The target was the bacterial toxin 44 domain-containing protein from Pseudomonas.

Target sequence: MEELAAYIADEMNRNISHPSVLEMKELNSYDAEAETREYMALPFYKRLGTQPDFHAFALAKQARAFALWTERVGQNRPWDHKPMIKSKFDGAWQKQGAHDYFHDIWSNIHYGYVGIASGFSESVLFDGAGAEQIISDTVRRIQHGEKYPGPSKTPNVEGLRAWDDAPDRESIQIGVNLYHRYPQGGIRSKIIMEKVLEIHPARWMKGIRPHECE

Starting minibinder sequence: SKEKIYATAGDIKEMIIKELKKSPGGSATIVLLEALEALNSAVQKLLNGDFDDDDDDDDDDYYLRRRRSRR

Predicted structure:
């Protein structure tokens, strides 16, 4: 599992300076309130026309930033790490001690880390993941049959994020917290391993399973 | 069926809107817009018969294991 942690650490360090992240960060940094204040501070002869709709500009910029994000992290897009993890690390489950860990954990750590680096709020990242999970669960059930349960809400969690799986929220939170501590990269596999292993196994829910004896 | 796909999409839309009204953050408009775009894309793929398998049997151990966690 250490090699997988090294792989995702290298991806995180590389991707926070990717041109798309820099563009999204700039788009998400647009401050309509500051732009309004600057406009209102201009001499009256510079304000003779219709005032620009700064809040509409902010919304358009945020929507463009999210479109760029989806092009990166969407299914089978460059920052969907699940196919690469399956290929490089022998499937969707990787052994660590008495447990196997599901490959989504590492994909979600990257999502949280690079998502915050791109200037998205935690609310956007967590609730967006919940919406995506509702859609993904429904499509899976339509395409592959009613044996799949469809969308499921986590008890005692509020809002759209409750419809994401508990392991996804845990792993996204690790990525977010790593950004707050290491906003300029320098993530090492040892730190990722430490953050994953310090989570009590019961909190991973279906994100872990007992490893078959070998 | 085409009618069932549209009805399901309507149900998902209503569920997403209801859950976003519970969200504490100010980003609900952006999340809603992107969720609706993702839903429309999913509906179009289903209608066009683009049944891309994003799963293999290894993933099924994850996606089918919900029952024991619901006590």
């Amino acid at each position: 599992m250490e090699e997988l942690a090294a792989y995702i650490a290298d991806e995180m360090n590389r991707n926070i300076s990717h041109p798309s992240v820099l563009e999204m960060k700039e788009l998400n940094s647009y401050d309509a309130e500051a732009e309004t204040r600057e406009y209102m501070a201009l001499p009256f002869y510079k304000r003779l026309g219709t005032q620009p709709d700064f809040h509409a500009f902010a919304l358009a910029k945020q929507a463009r930033a999210f479109a760029l994000w989806t092009e990166r992290v969407g299914q089978n897009r460059p920052w969907d790490h699940k196919p690469m993890i399956k290929s490089k690390f022998d499937g969707a489950w990787q052994k660590q001690g008495a447990h196997d860990y599901f490959h989504d954990i590492w994909s979600n750590i990257h999502y949280g880390y690079v998502g915050i680096a791109s200037g998205f709020s935690e609310s956007v990242l967590f609730d967006g993941a919940g919406a995506e999970q509702i859609i993904s669960d429904t499509v899976r059930r339509i395409q592959h049959g009613e044996k799949y349960p469809g969308p499921s809400k986590t008890p005692n969690v509020e809002g759209l994020r409750a419809w994401d799986d508990a392991p996804d929220r845990e792993s996204i939170q690790i990525g977010v917290n790593l950004y707050h501590r290491y906003p300029q990269g320098g993530i090492r596999s040892k730190i990722i391993m430490e953050k994953v292993l310090e989570i009590h196994p019961a909190r991973w829910m279906k994100g872990i399973r007992p490893h078959e004896c070998e | 069926s085409k009618e069932k796909i549209y009805a399901t999409a309507g149900d998902i839309k209503e569920m997403i809107i209801k859950e976003l009204k519970k969200s504490p953050g100010g980003s609900a408009t952006i999340v809603l817009l992107e969720a609706l775009e993702a839903l429309n894309s999913a509906v179009q793929k289903l209608l066009n018969g683009d049944f891309d398998d994003d799963d293999d049997d290894d993933d099924d151990d994850y996606y089918l294991r919900r029952r024991r966690s619901r006590r």

All structures and binding outcomes here were predicted, with no experiments behind them.

## Variant 1: M15A

M15, in the binder's first helix, rested against target I134 and W163. With M15A, predicted affinity fell far below that of the starting design, and the binder could not be placed reliably. Alanine was probably too small to cover these hydrophobic residues. The starting sequence remained the working design.

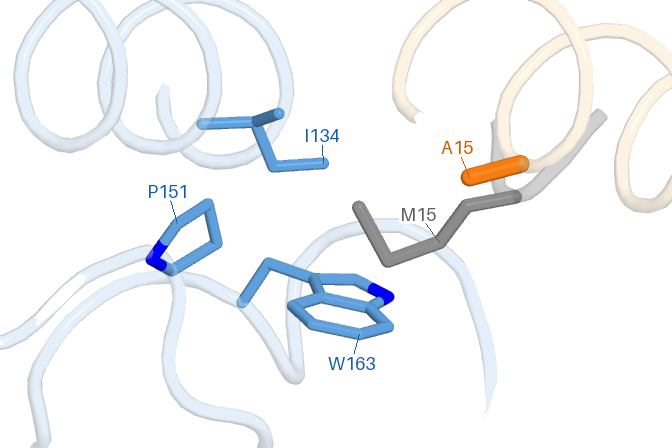
M15A is shown beside target I134, P151 and W163, with the old side chain gray, the new one orange and target residues blue. In every panel, a dashed line is a polar contact in that particular model; the description keeps to bonds found in a majority of the models.

## Variant 2: L39F+R66F

L39 in helix 2 touched target I135, while R66 in helix 3 formed salt bridges with target D137 and D165. After L39F+R66F, the complex was expected to form much less readily. No dependable binding arrangement emerged. Either ring might have crowded the interface, but their effects could not be separated.

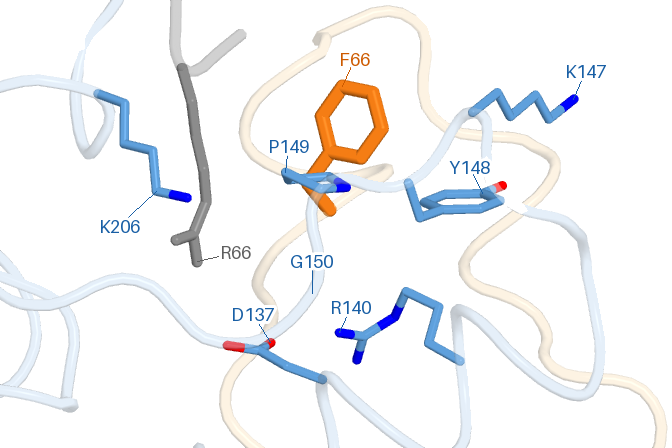
R66F is overlaid on the earlier pose, near target D137, R140, Y148 and P149.

## Variant 3: D58E

D58 in helix 3 hydrogen-bonded to target A92 and W93. D58E left the predicted interaction about as strong and was not kept. Glutamate preserved those bonds and also lay against target G91, suggesting that either acidic side chain fitted here.

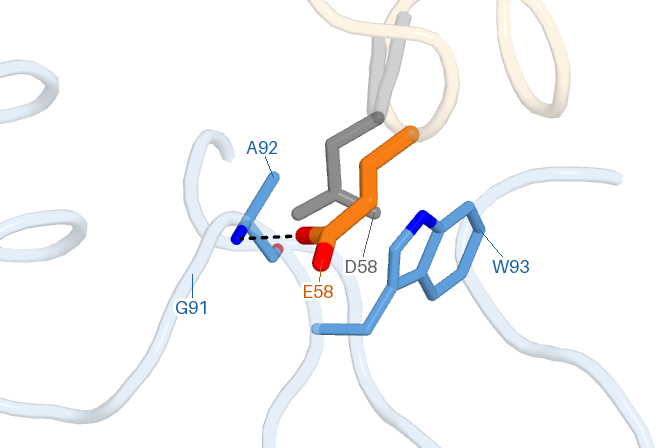
D58E is shown with target G91, A92 and W93.

## Variant 4: F51P+L64Y

The binder's loop residue F51 touched target Q143, and L64 in helix 3 touched target K147 and Y148. Per the model, F51P+L64Y probably impaired recognition severely. Proline only grazed Q143, tyrosine met target W93, and the binder shifted. A stiffened loop or the larger ring at position 64 could have been responsible.

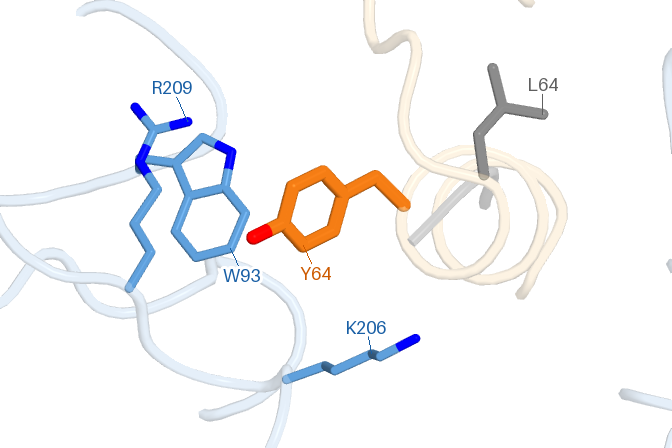
L64Y is shown near target W93, K206 and R209, with the old binder overlaid on the new pose.

## Variant 5: M15L+E19W

In helix 1, M15 contacted target I134 and W163, while E19 lay against target L160 and hydrogen-bonded to W163. Following M15L+E19W, the modelled complex was far less stable. Its geometry was too uncertain to read. Losing glutamate's hydrogen-bond acceptor was a plausible cause, though this pair isolated neither mutation.

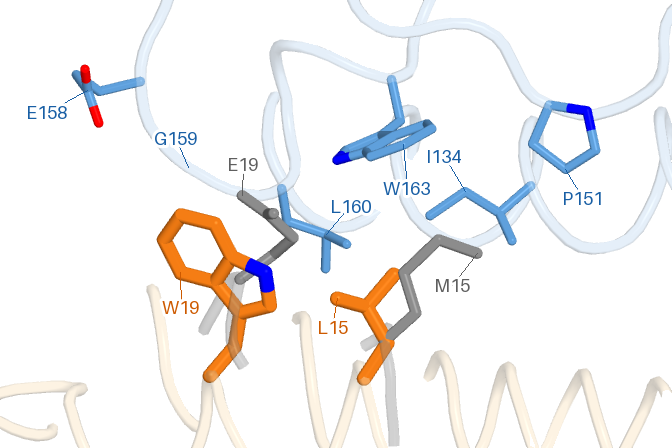
M15L+E19W is overlaid on the earlier pose, near target I134, L160 and W163.

## Variant 6: E34F+R66K

E34 in helix 2 touched target F66, and binder R66 paired with target D137 and D165. With E34F+R66K, predicted affinity stayed about level, and the pair was not adopted. Phenylalanine kept the F66 contact and reached target G128 and E132, while lysine found no lasting partner. Either a gain offset a loss, or arginine's salt bridges mattered little.

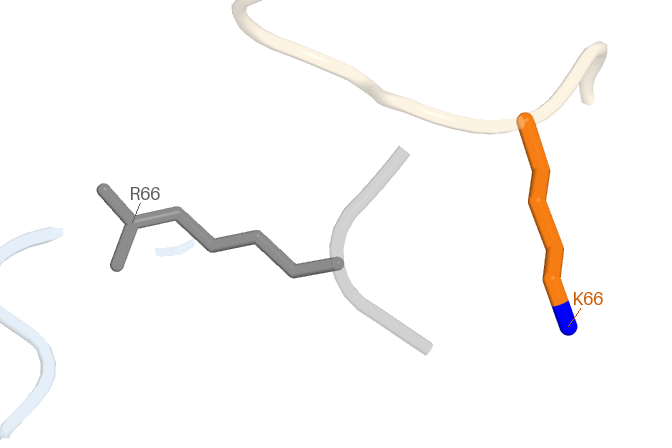
R66K is shown with the old binder overlaid on the new pose and no target residue close enough to draw.

## Variant 7: D59E+D60L

In helix 3, D59 formed a salt bridge with target K86, and D60 hydrogen-bonded to target Y148. After D59E+D60L, the complex was predicted to form more readily, and this became the working design.

Glutamate kept the salt bridge and added packing against K86. Leucine lay against Y148 without the hydrogen bond, and the backbone of binder D52 gained hydrogen bonds to target Q143 and H144. Longer reach, a nonpolar partner for the tyrosine ring, or less repulsion within this acidic stretch might each have helped.

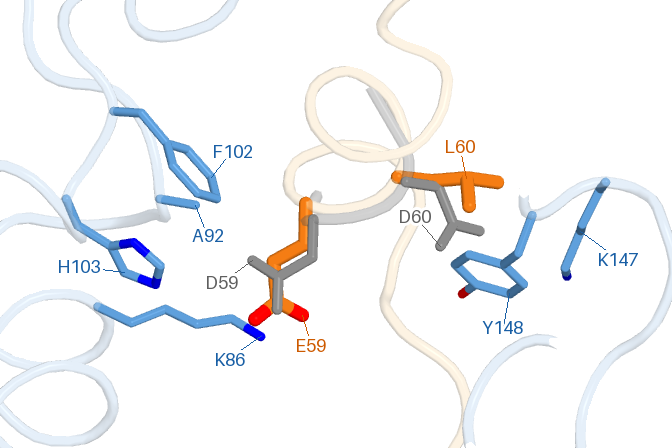
D59E+D60L is shown with target residues including K86 and Y148.

## Variant 8: E19L+D61S

Binder E19 contacted target G159, L160 and W163, and D61 in helix 3 paired with target R209. E19L+D61S greatly weakened the predicted interaction relative to the new working design. The binder moved, leucine scarcely reached L160, and serine had no consistent contact. Loss of either carboxylate could have explained this.

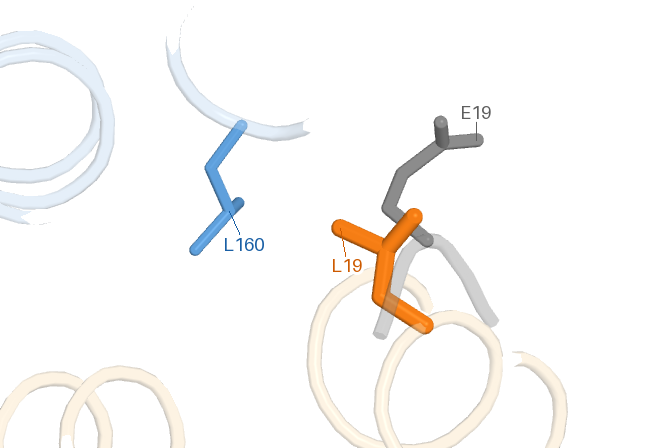
E19L is shown near target L160, with the old binder overlaid on the new pose.

## Variant 9: I16L

I16 in helix 1 rested on target L160. According to the model, I16L probably impaired recognition. Leucine only brushed target I134 and L160, and the binder shifted, separating its E19 from target W163. Because the two side chains are isomers, branching apparently mattered here.

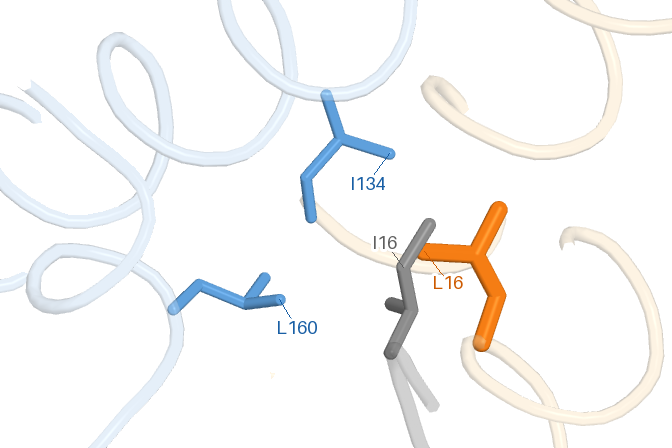
I16L is shown with target I134 and L160.

## Variant 10: A42I

A42 in helix 2 made only marginal contact with target I135 and V139. Following A42I, the computed complex was much less stable. Isoleucine reached I135, but binder L39 lost that contact and binder L46 lost target I142. The added bulk seemingly disrupted its neighbours' packing.

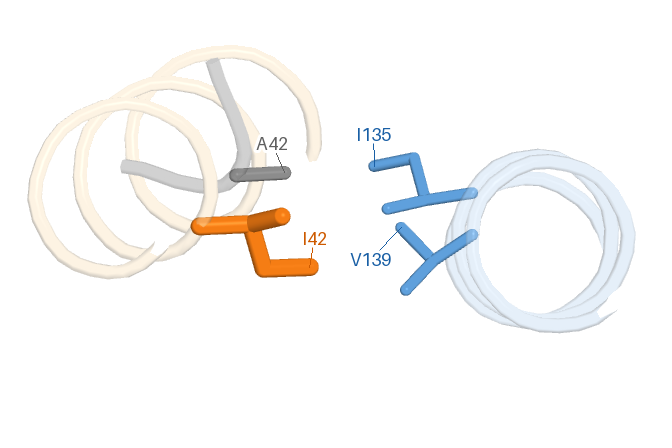
A42I is shown with target I135 and V139.

## Variant 11: S27Y

S27, in the loop before helix 2, lightly touched target S121 and V124. With S27Y, predicted affinity barely changed, and the mutation was not kept. Tyrosine hydrogen-bonded to target N28 and the Q62 backbone and nestled against target F66, F120 and V124. However, the binder shifted and helix 1 lost contacts to target I134 and L160, possibly cancelling the gain.

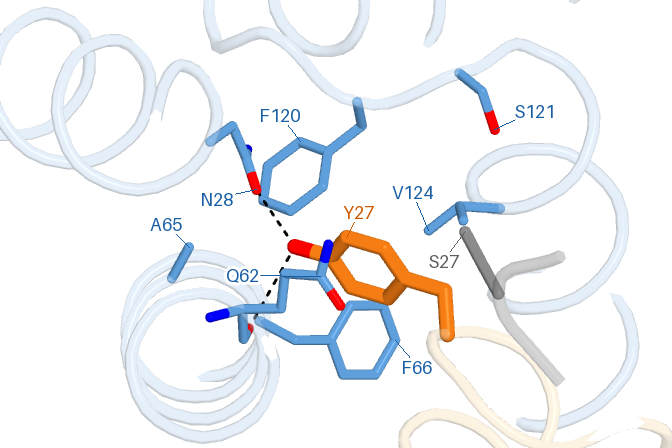
S27Y is shown with target N28, Q62, F66, F120 and V124.

## Variant 12: E19W+D53H

Binder E19 lay against target G159, L160 and W163, while loop residue D53 grazed target H144. After E19W+D53H, the complex was expected to form far less readily. Tryptophan contacted target I134, L160 and W163, but the pose changed and binder I12 and I16 lost I134 and L160, respectively. Histidine only skimmed target R140 and Q143. The indole might have displaced its neighbours, although D53H could not be excluded.

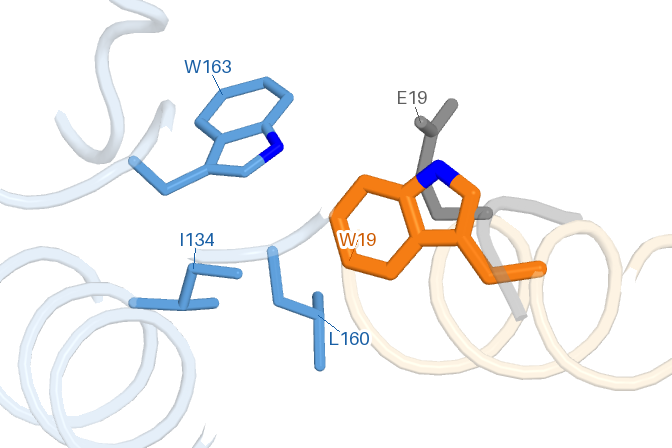
E19W is shown near target I134, L160 and W163, with the old binder overlaid on the new pose.

## Variant 13: M15L

Binder M15 still sat against target I134 and W163. M15L strengthened the predicted interaction and joined D59E+D60L in the working design. Leucine kept both partners, and binder E19 regained its hydrogen bond to W163. A less flexible side chain probably suited this patch while supplying the bulk that alanine lacked. This also pointed to E19W as the likelier problem in variant 5, though the background differed.

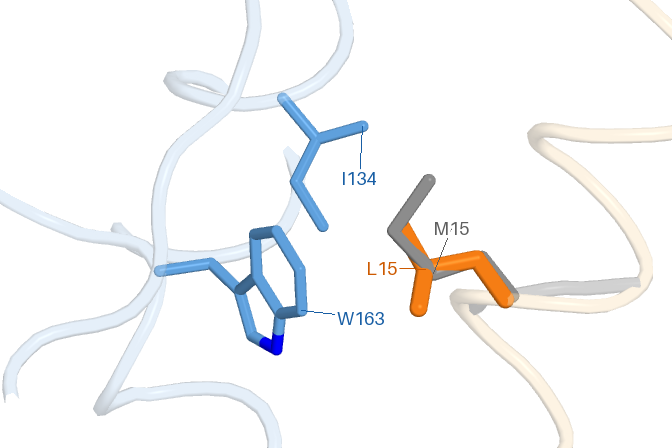
M15L is shown with target I134 and W163.

## Variant 14: F51L+Y63R

Binder F51 touched target Q143, and Y63 in helix 3 lay against target R140 and Y148, hydrogen-bonding to R140. Per the model, F51L+Y63R probably impaired recognition relative to the updated working design. Leucine hardly reached Q143. Arginine gained a salt bridge to target D165 but sat near the positive target R140 and K206. Charge repulsion or reduced loop packing could have outweighed the new bridge.

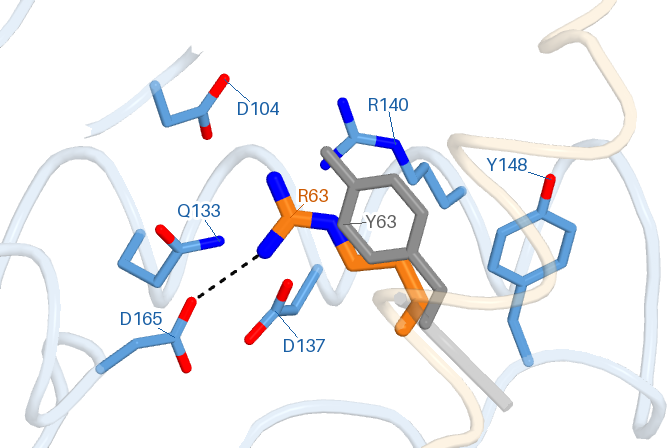
Y63R is shown with target R140, Y148 and D165.

## Variant 15: I16L alongside L15

Binder I16, which touched target L160, was mutated again, now with leucine at position 15. Following I16L, the modelled complex was less stable. The new side chain met target A131 and I134 instead of L160, again suggesting that isoleucine's shape fitted better.

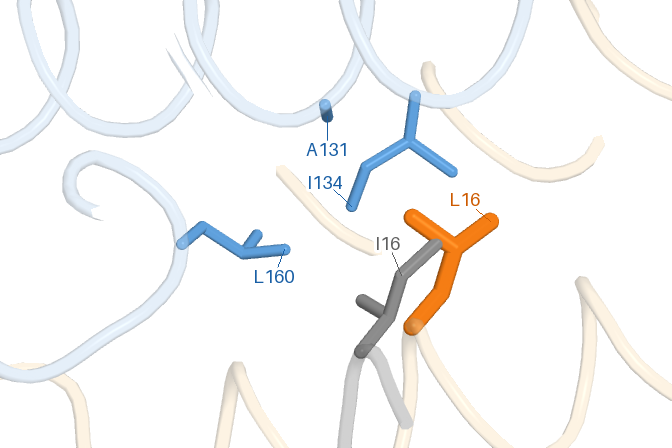
I16L is shown with target A131, I134 and L160.

## Variant 16: I16L+D57E

Binder I16 contacted target L160, whereas D57 in helix 3 had no regular partner. With I16L+D57E, predicted affinity fell. Leucine touched target A131, and glutamate remained unengaged. The outcome resembled I16L alone, so D57E apparently offered no rescue.

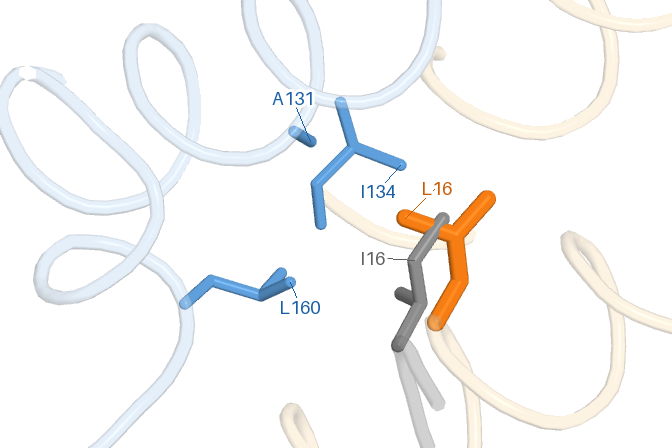
I16L is shown near target A131, I134 and L160.

## Variant 17: Y62W

Y62 in helix 3 sat among target W93, F102 and K206 and hydrogen-bonded to target D165. After Y62W, the complex was predicted to form less readily. Tryptophan held no persistent contact, and the binder's loop lost backbone hydrogen bonds to target Q143 and H144. The larger ring, lacking a hydroxyl, probably fitted the site poorly.

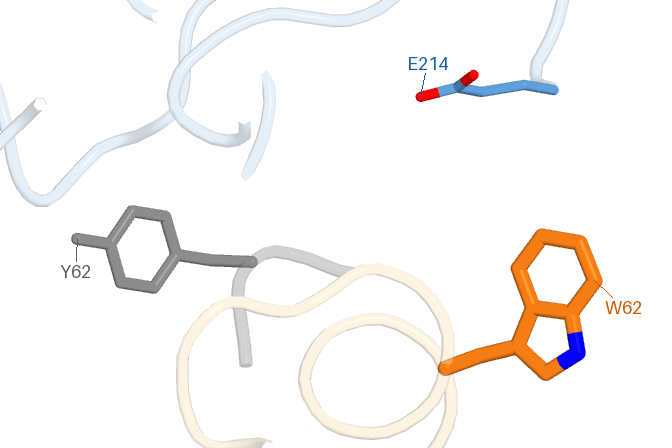
Y62W is shown near target E214, with the old binder overlaid on the new pose.

## Variant 18: L20A

L20 in helix 1 touched target L160. L20A left the predicted interaction essentially unchanged and was not kept. Alanine still reached L160, while binder I16 moved to target I134 and I135. A large side chain seemed unnecessary at position 20.

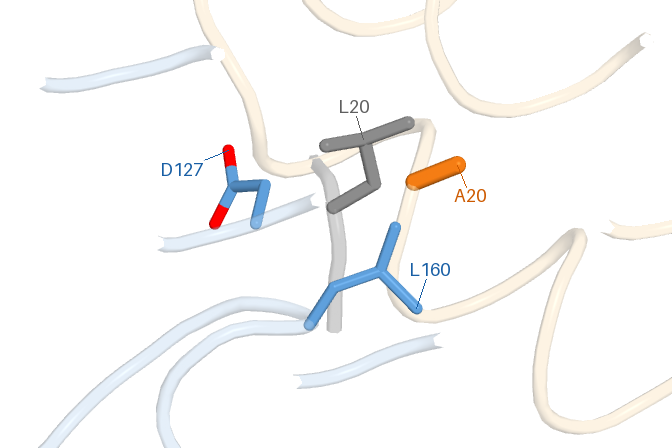
L20A is shown with target D127 and L160.

## The resulting design and the target's preferences

The best design was variant 13, which carried M15L+D59E+D60L and had a confidently modelled interface and better predicted binding than the start.

Final sequence: SKEKIYATAGDIKELIIKELKKSPGGSATIVLLEALEALNSAVQKLLNGDFDDDDDDDELDYYLRRRRSRR

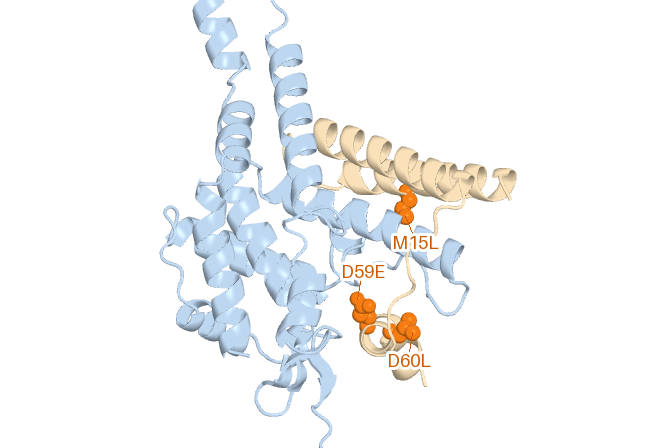
The final complex is shown with the target pale blue, the binder pale orange and the side chains that differ from the start as orange spheres.

The predictions favored closely fitted aliphatic side chains against target I134, L160 and W163: leucine at binder position 15 and isoleucine at 16, accompanied by the untested I12. They also favored keeping E19 as a hydrogen-bond partner for W163, although it was only replaced in paired mutations. Along target I135, V139 and I142, they favored a small residue at binder position 42 between L39 and L46.

In helix 3, the predictions favored E59 and L60 together, facing target K86 and Y148, and tyrosine at 62 for aromatic packing and a hydrogen bond to target D165. Evidence for retaining binder F51, D61, Y63 and L64 came only from paired mutations. Binder positions 20, 27 and 58 tolerated the changes tried without benefit.

The mutations to avoid, on predicted binding, were alanine at 15, leucine at 16, isoleucine at 42, tryptophan at 62 and probably hydrophobic replacements at 19. New contacts brought no predicted gain when the binder shifted and its first helix lost its original packing against target I134 and L160.